Mutating a minibinder against a DUF3785 domain-containing protein

The chemical problem at this site was to cover exposed aromatic and aliphatic side chains while accommodating the acidic groups among them. Burying greasy surface generally pays, but burying a carboxylate without a polar partner is costly. The target was a DUF3785 domain-containing protein from Bacillota, and the binder was a 78-residue design with three helices. All structures and binding outcomes here came from computer prediction, and none was measured.

Target sequence: MNFKLENKFSFDGKEYCLNEEKLDYFVNDEINPIEDIDEKKVIEILNNSDNVEFTKAFFDLPCDVCKEGVSEKKKFFDFLGFNFYIYTKNNQYVVSTLDKEYEGMSYNRLQRSGKINGSYIVLINVCRNCGSYSIEIEEFEV

Starting binder: NQSRARGTGGNALPVSQARQMRGYAAMLRYEDPGISEEGVRRRLLRLLAEMVERQRPYLDDDQLRKLSERTLEIFAAQ

Predicted complex (target, then binder):
């Protein structure tokens, strides 16, 4: 059994597994990419956190893997979404808002101490029909 | 996956959040075809507030305030 694939959750009676086979795409920030991150690191962060809760989301583009709803000419599509934040120093990963060592910290405290100089949002979206998921990372200050 | 490669640079909502706002608006119009544009805007503002509030376990009060203000500012500019 491959333990790196254990990040599972249930929503509305259906189980979803965020494994390598279900990854649709991973997109790093186009302008200032985080140099030492990939989808495996993101899934590792999720697996080590007790605070991950996906919520219902409607998107204006269909899942590009299964294309559910396209033949019916739907204008909105069912996903599950979760987001969190990563802080960096010189485009290298330092900590995420899901890390236990982040508790009680803030962007301003970390920045003033010189430990970070970058902030990114990480957005994870899961197709409700086929379970294919995407990871997008963008610079976003909080 | 090229349509999903772009970052926003901070002048707009993150790309998948913008897609979620448009998708939610489409769902609202499907469920209530008579909804006004003002009604849609009110529901979108509520969704944004909910998205910010979901960050409370991870962000302190100052970060939540900044996130709320920035998100509303970006939404109002669109």
């Amino acid at each position: 059994m491959n333990f790196k694939l254990e990040n599972k959750f249930s929503f509305d009676g259906k189980e979803y597994c965020l494994n390598e086979e279900k990854l649709d795409y991973f997109v790093n920030d186009e302008i200032n990419p985080i140099e030492d991150i990939d989808e495996k690191k993101v899934i590792e962060i999720l697996n080590n956190s007790d605070n991950v809760e996906f919520t219902k989301a409607f998107f204006d583009l269909p899942c590009d893997v299964c294309k559910e709803g396209v033949s019916e000419k739907k204008k909105f599509f069912d996903f599950l979404g979760f987001n969190f934040y990563i802080y960096t120093k010189n485009n290298q990963y330092v900590v995420s808002t899901l890390d236990k060592e982040y508790e009680g910290m803030s962007y301003n405290r970390l920045q003033r101490s010189g430990k970070i100089n970058g902030s990114y949002i990480v957005l994870i979206n899961v197709c409700r029909n086929c379970g294919s998921y995407s990871i997008e990372i963008e610079e976003f200050e909080v | 996956n090229q349509s999903r490669a772009r970052g926003t640079g901070g002048n707009a909502l993150p790309v998948s959040q913008a897609r979620q706002m448009r998708g939610y608006a489409a769902m609202l119009r499907y469920e209530d075809p008579g909804i006004s544009e003002e009604g849609v805007r009110r529901r979108l503002l509520r969704l944004l507030a909910e998205m910010v509030e979901r960050q409370r376990p991870y962000l302190d009060d100052d970060q939540l305030r900044k996130l709320s203000e920035r998100t509303l500012e970006i939404f109002a500019a669109q």

Each mutant was made from the running best and compared with it.

Arg22→His with Gly23→Trp was expected to lower affinity sharply. In the first helix, Arg22 had formed a salt bridge with target Asp60, whereas histidine made no steady contact. Tryptophan pressed against target Phe59, Asp60 and Phe76, which glycine had only grazed, and the binder shifted. Lost charge pairing or crowding could each have been responsible. The starting design stayed.

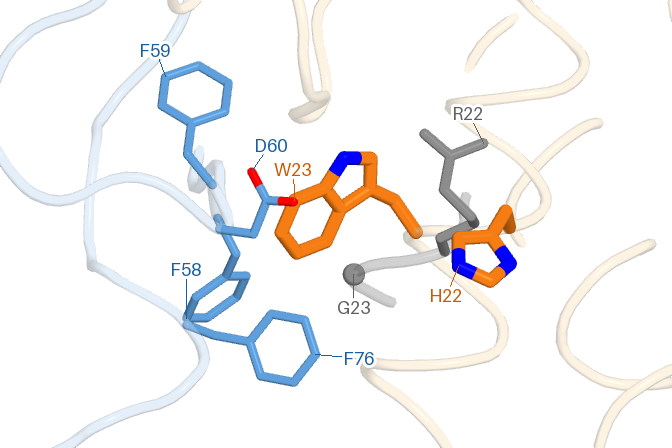
Gly23→Trp and Arg22→His near target Phe58, Phe59, Asp60 and Phe76, with the old binder laid onto the new pose, old side chains gray, new ones orange and target residues blue. Throughout, dashed lines are the polar contacts of just the one model drawn; only those that persist from model to model count as bonds in the text.

Arg19→Tyr with Tyr58→Phe yielded a binder predicted to grip less firmly, and was dropped. Tyrosine at 19 still lay against target Phe59 and Leu61, but lost arginine's salt bridge to target Glu136 and the backbone hydrogen bond to target Asp60. Phenylalanine at 58 lacked the hydroxyl that had probably bonded to the target's Asn51 backbone.

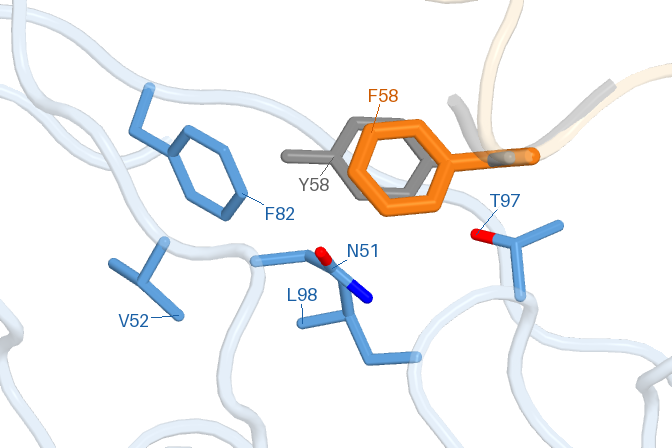
Tyr58→Phe with target Asn51, Phe82, Thr97 and Leu98.

Introduced into the starting design, Asn1→Ser and Leu67→Trp produced a predicted gain in binding. Ser1 hardly reached the target. In the third helix, Trp67 kept leucine's contact with target Phe140, gave up Val142 and hydrogen-bonded to target Tyr85. The binder shifted, and its N-terminal loop gained backbone bonds from Arg4 to target Tyr25 and from Ala5 to target Glu136. This became the running best.

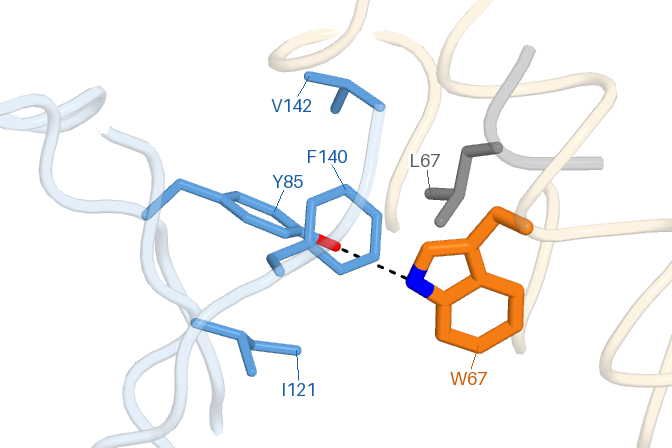
Leu67→Trp with target Tyr85, Ile121, Phe140 and Val142.

With Leu13→Arg and Met27→Gly in place, the modelled binder plausibly bound far worse, and it was set aside. Both mutations stripped hydrophobic packing from the first helix: Leu13 had covered target Ile121 and Phe140, and Met27 had rested on target Phe58 and Phe76. Their replacements only brushed the surface.

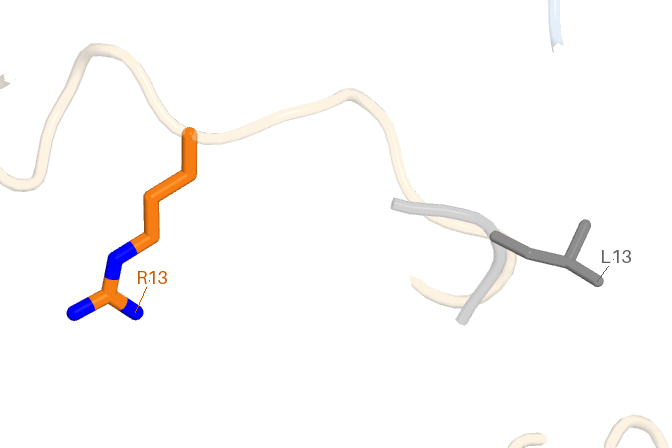
Leu13→Arg, with the old binder laid onto the new pose and no target residue close enough to draw.

Ser3→Pro with Gln20→Asn was expected to lower affinity, so neither was kept. Asn20 stayed on target Phe59 and added a bond to the target's Phe58 backbone. Proline, however, lost serine's hydrogen bond to target Glu136, and the backbone bonds of binder Arg4 and Ala5 vanished too. Its rigid ring may have distorted the loop.

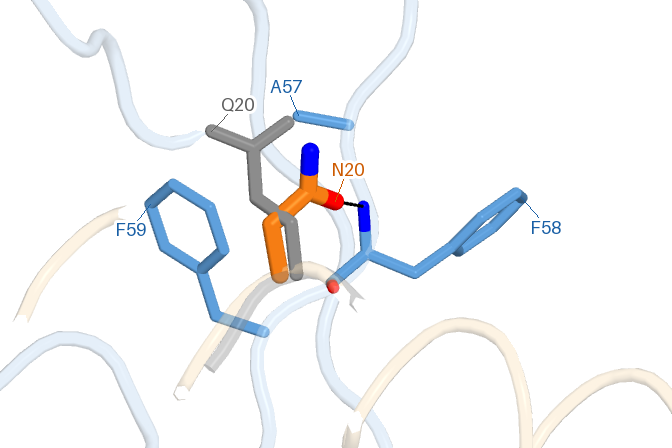
Gln20→Asn with target Ala57, Phe58 and Phe59.

Met27→Phe with Gln63→Phe gave a binder predicted to grip much less firmly, and was rejected. Phe27 touched the same target rings as methionine. Phe63 lay against target Phe140 and Val142 but could not replace glutamine's hydrogen bond to target Tyr87. The binder moved and lost N-terminal loop bonds, suggesting that extra hydrophobic surface could not compensate.

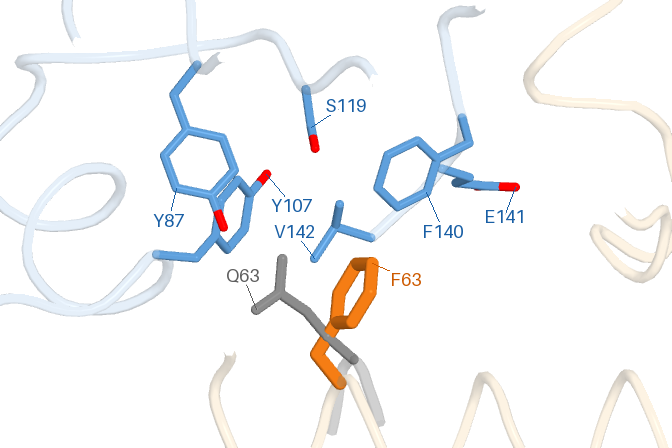
Gln63→Phe with target Tyr87, Tyr107, Phe140 and Val142.

Introduced into the running best, Ala5→Arg and Leu59→Arg produced a large predicted loss and were discarded. Position 5 lost its backbone bond to target Glu136, and position 59 left target Tyr85. The binder adopted a different pose altogether, perhaps because long, charged side chains did not fit where compact nonpolar ones had been.

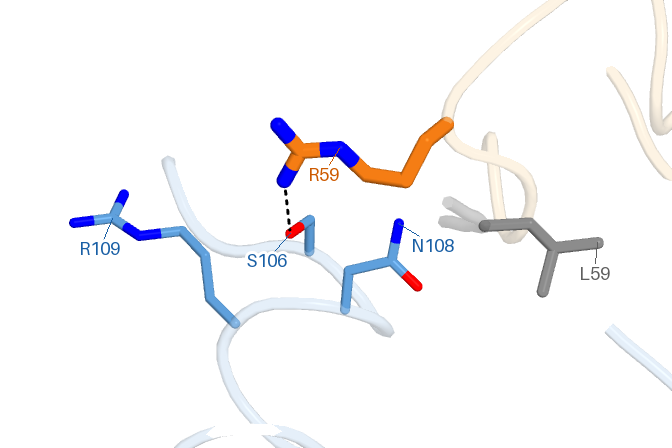
Leu59→Arg near target Ser106, Asn108 and Arg109, with the old binder laid onto the new pose.

With Arg4→Ala and Gln20→Glu, the binder plausibly bound worse, by prediction, and the running best stood. Arg4 had paired with target Asp24, hydrogen-bonded to target Tyr25 and Ser134, and lain against target Phe59 and Phe79. Alanine did none of this, and the pose shifted. Glu20 still touched target Phe59, making the missing arginine the likelier cause.

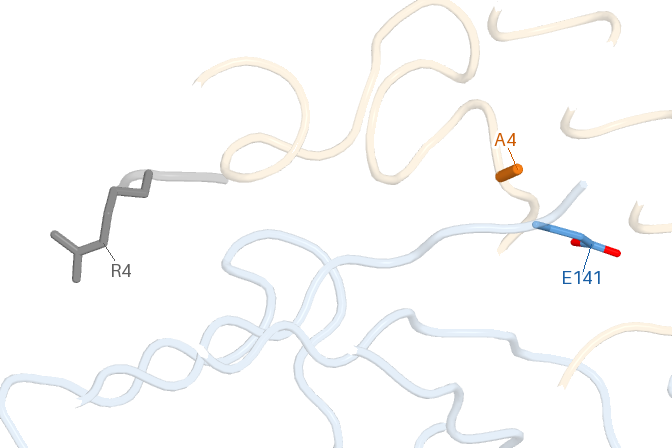
Arg4→Ala near target Glu141, with the old binder laid onto the new pose.

Tyr30→Val with Asp60→Asn was expected to lower affinity greatly and went no further. Valine maintained the contact with target Phe76. The binder's Asp60, however, had hydrogen-bonded to both the side chain and backbone of target Asn108, while asparagine merely leaned on target Tyr107 in a shifted pose. The carboxylate may have been the better acceptor there.

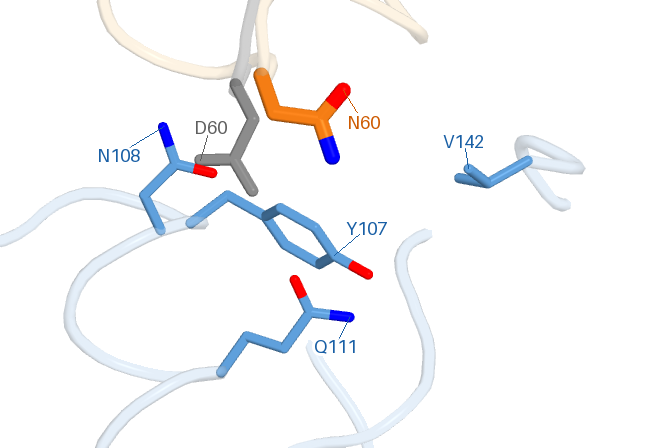
Asp60→Asn near target Tyr107 and Asn108, with the old binder laid onto the new pose.

Ser16→Asn with Met27→Tyr yielded a binder predicted to grip more firmly. Serine had scarcely reached target Phe59 and Leu123, but the longer asparagine nestled against both and hydrogen-bonded to target Asn125. Tyr27 took over methionine's place on target Phe58 and Phe76, possibly benefiting from ring-to-ring packing. Either could have helped, and both entered the running best.

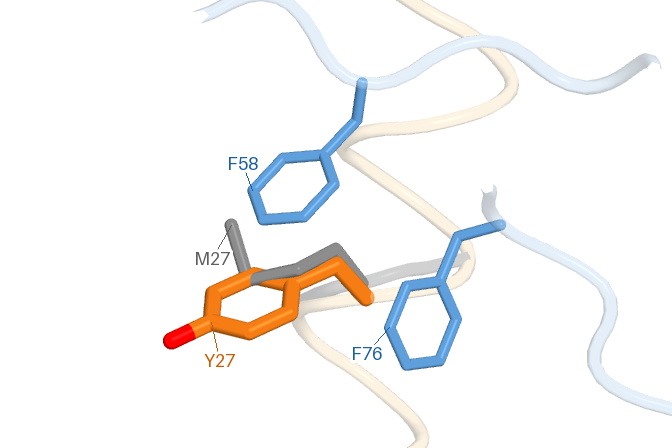
Met27→Tyr with target Phe58 and Phe76.

Introduced next, Tyr30→Phe and Gln55→His produced essentially no net change in predicted binding, and were not retained. Phe30 still rested on target Phe76, so the hydroxyl seemed dispensable. In the second helix, His55 preserved glutamine's hydrogen bonds to target Asn83 and Tyr85, adding packing that brought no evident benefit.

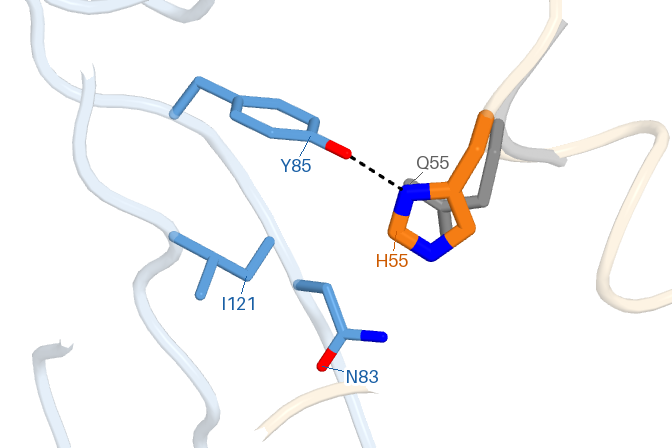
Gln55→His with target Asn83, Tyr85 and Ile121.

With Gly23→Val and Tyr27→Ile in place, the modelled binder plausibly bound worse and was dropped. Ile27 kept tyrosine's partners, and Val23 filled the space beside target Phe58, Phe59, Asp60 and Phe76. Yet binder Arg19 lost its backbone bond to target Asp60. As with tryptophan, a side chain at 23 may have obstructed the helix's close approach.

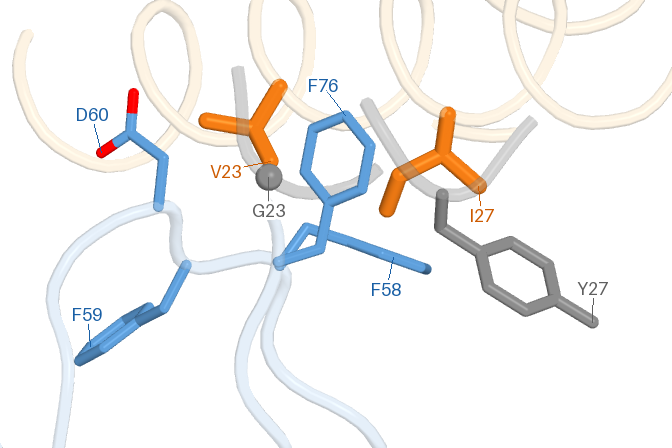
Gly23→Val and Tyr27→Ile with target Phe58, Phe59, Asp60 and Phe76.

Thr8→His with Gln20→Tyr was expected to lower affinity and was not kept. Neither residue at 8 made steady contact, and Tyr20 touched target Ala57 and Phe59 just as glutamine had. The binder shifted and its N-terminal loop lost bonds, but the contacts at the mutated positions did not explain why.

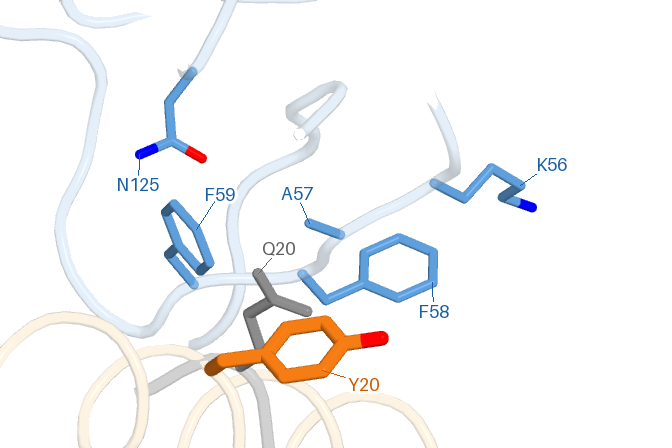
Gln20→Tyr with target Ala57, Phe58, Phe59 and Asn125.

Arg6→Gly with Tyr30→Ser gave a binder predicted to grip about as firmly, leaving the running best unchanged. Glycine gave up the salt bridge to target Glu30, and serine still touched target Phe76. Apparently neither that salt bridge nor a ring at binder position 30 was essential.

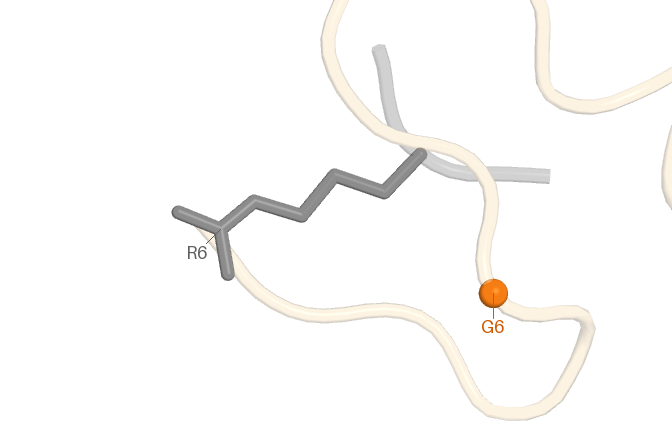
Arg6→Gly, with the old binder laid onto the new pose and no target residue close enough to draw.

Introduced together, Arg6→Glu and Leu13→Lys produced a predicted loss and were rejected. Glu6 also forfeited the salt bridge, while Lys13 left target Ile121 and Phe140 for Glu138 as the pose shifted. Since glycine at 6 had been tolerated, losing leucine looked more damaging, though repulsion from target Glu30 could have contributed.

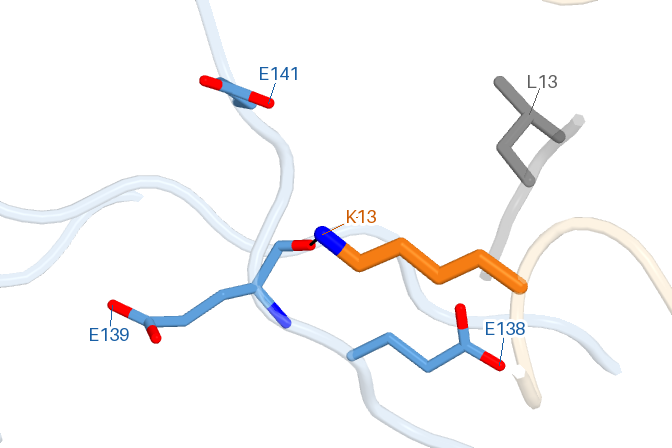
Leu13→Lys near target Glu138, Glu139 and Glu141, with the old binder laid onto the new pose.

With Ala12→Ser and Ala26→Glu, the modelled binder plausibly bound about the same, so the running best stayed. Ser12 kept the backbone bond to target Glu138 and added another hydrogen bond to it. Glu26 touched target Lys75 and Phe76 as alanine had, without forming a salt bridge. The loss of binder Arg19's backbone bond may have offset any gain.

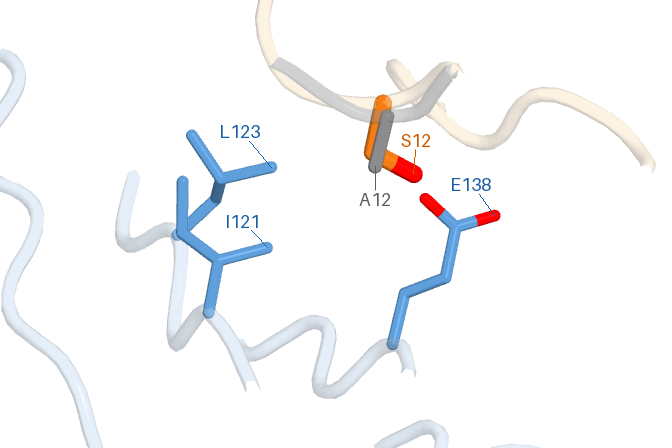
Ala12→Ser with target Ile121, Leu123 and Glu138.

Ala26→Val with Tyr58→Lys was expected to leave affinity roughly intact, and was not carried forward. Valine kept alanine's partners. Lys58 lost target Tyr102 but stayed against target Tyr85 and Thr97, presumably through its aliphatic stem. Binder Arg22's salt bridge and the backbone bonds of binder Arg4 and Arg19 also disappeared without apparent cost.

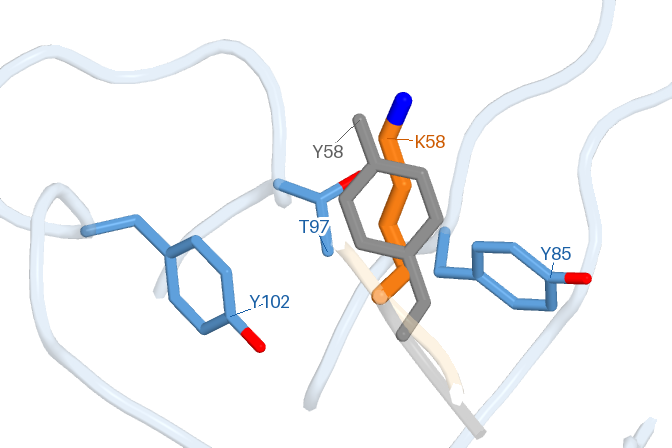
Tyr58→Lys with target Tyr85, Thr97 and Tyr102.

Ser1→Asn with Trp67→Leu, restoring the original residues, yielded a binder predicted to grip less firmly, and was discarded. Position 1 made no steady contact either way. Trp67 had by then lost its own steady contacts, whereas leucine touched target Phe140. Nevertheless, the pose shifted and binder Ser3 and Arg4 lost hydrogen bonds, suggesting that the Ser1 and Trp67 pair had acted indirectly, through the binder's seating.

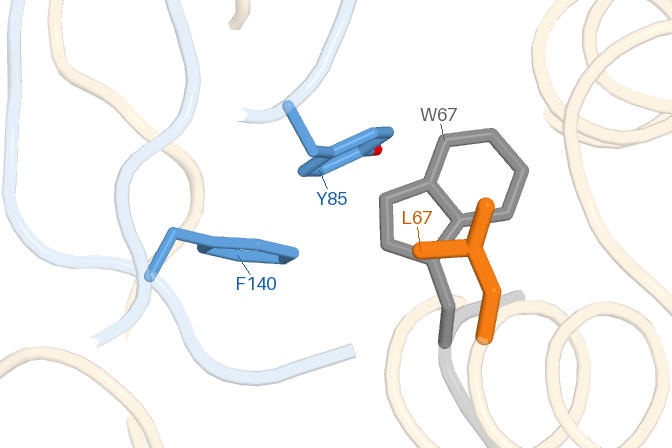
Trp67→Leu near target Tyr85 and Phe140, with the old binder laid onto the new pose.

The overall best carried Asn1→Ser, Ser16→Asn, Met27→Tyr and Leu67→Trp. It was predicted to bind better than the start, with a confidently modelled interface.

Final binder: SQSRARGTGGNALPVNQARQMRGYAAYLRYEDPGISEEGVRRRLLRLLAEMVERQRPYLDDDQLRKWSERTLEIFAAQ

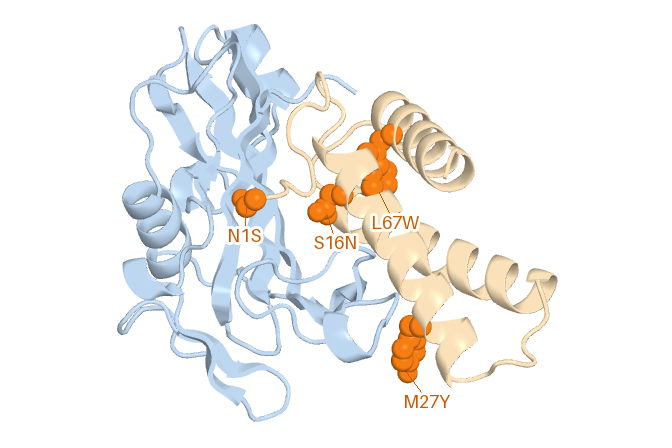
The final complex, with the target pale blue, the binder pale orange and side chains that differ from the start as orange spheres.

Because mutations came in pairs, individual preferences remained inferences. In the binder's first helix, the predictions favored leucine at 13 over target Ile121 and Phe140, asparagine at 16 beside target Asn125, glutamine at 20, arginines at 19 and 22 by target Asp60, glycine at 23, and tyrosine at 27 against target Phe58 and Phe76. They also favored an N-terminal loop held against target Tyr25 and Glu136 by Ser3, Arg4 and Ala5. Further along the binder, they favored hydrogen bonding from 55 to target Asn83 and Tyr85, leucine at 59, and keeping Asp60, Gln63 and Trp67 (with Ser1), although those lacked steady contacts in the final model.

Binder positions 6, 12, 26, 30 and 58 tolerated some substitutions. The predictions argued against bulk at 23, positive charge at 5, 13 or 59, proline at 3, and trading polar anchors for extra hydrophobic contact.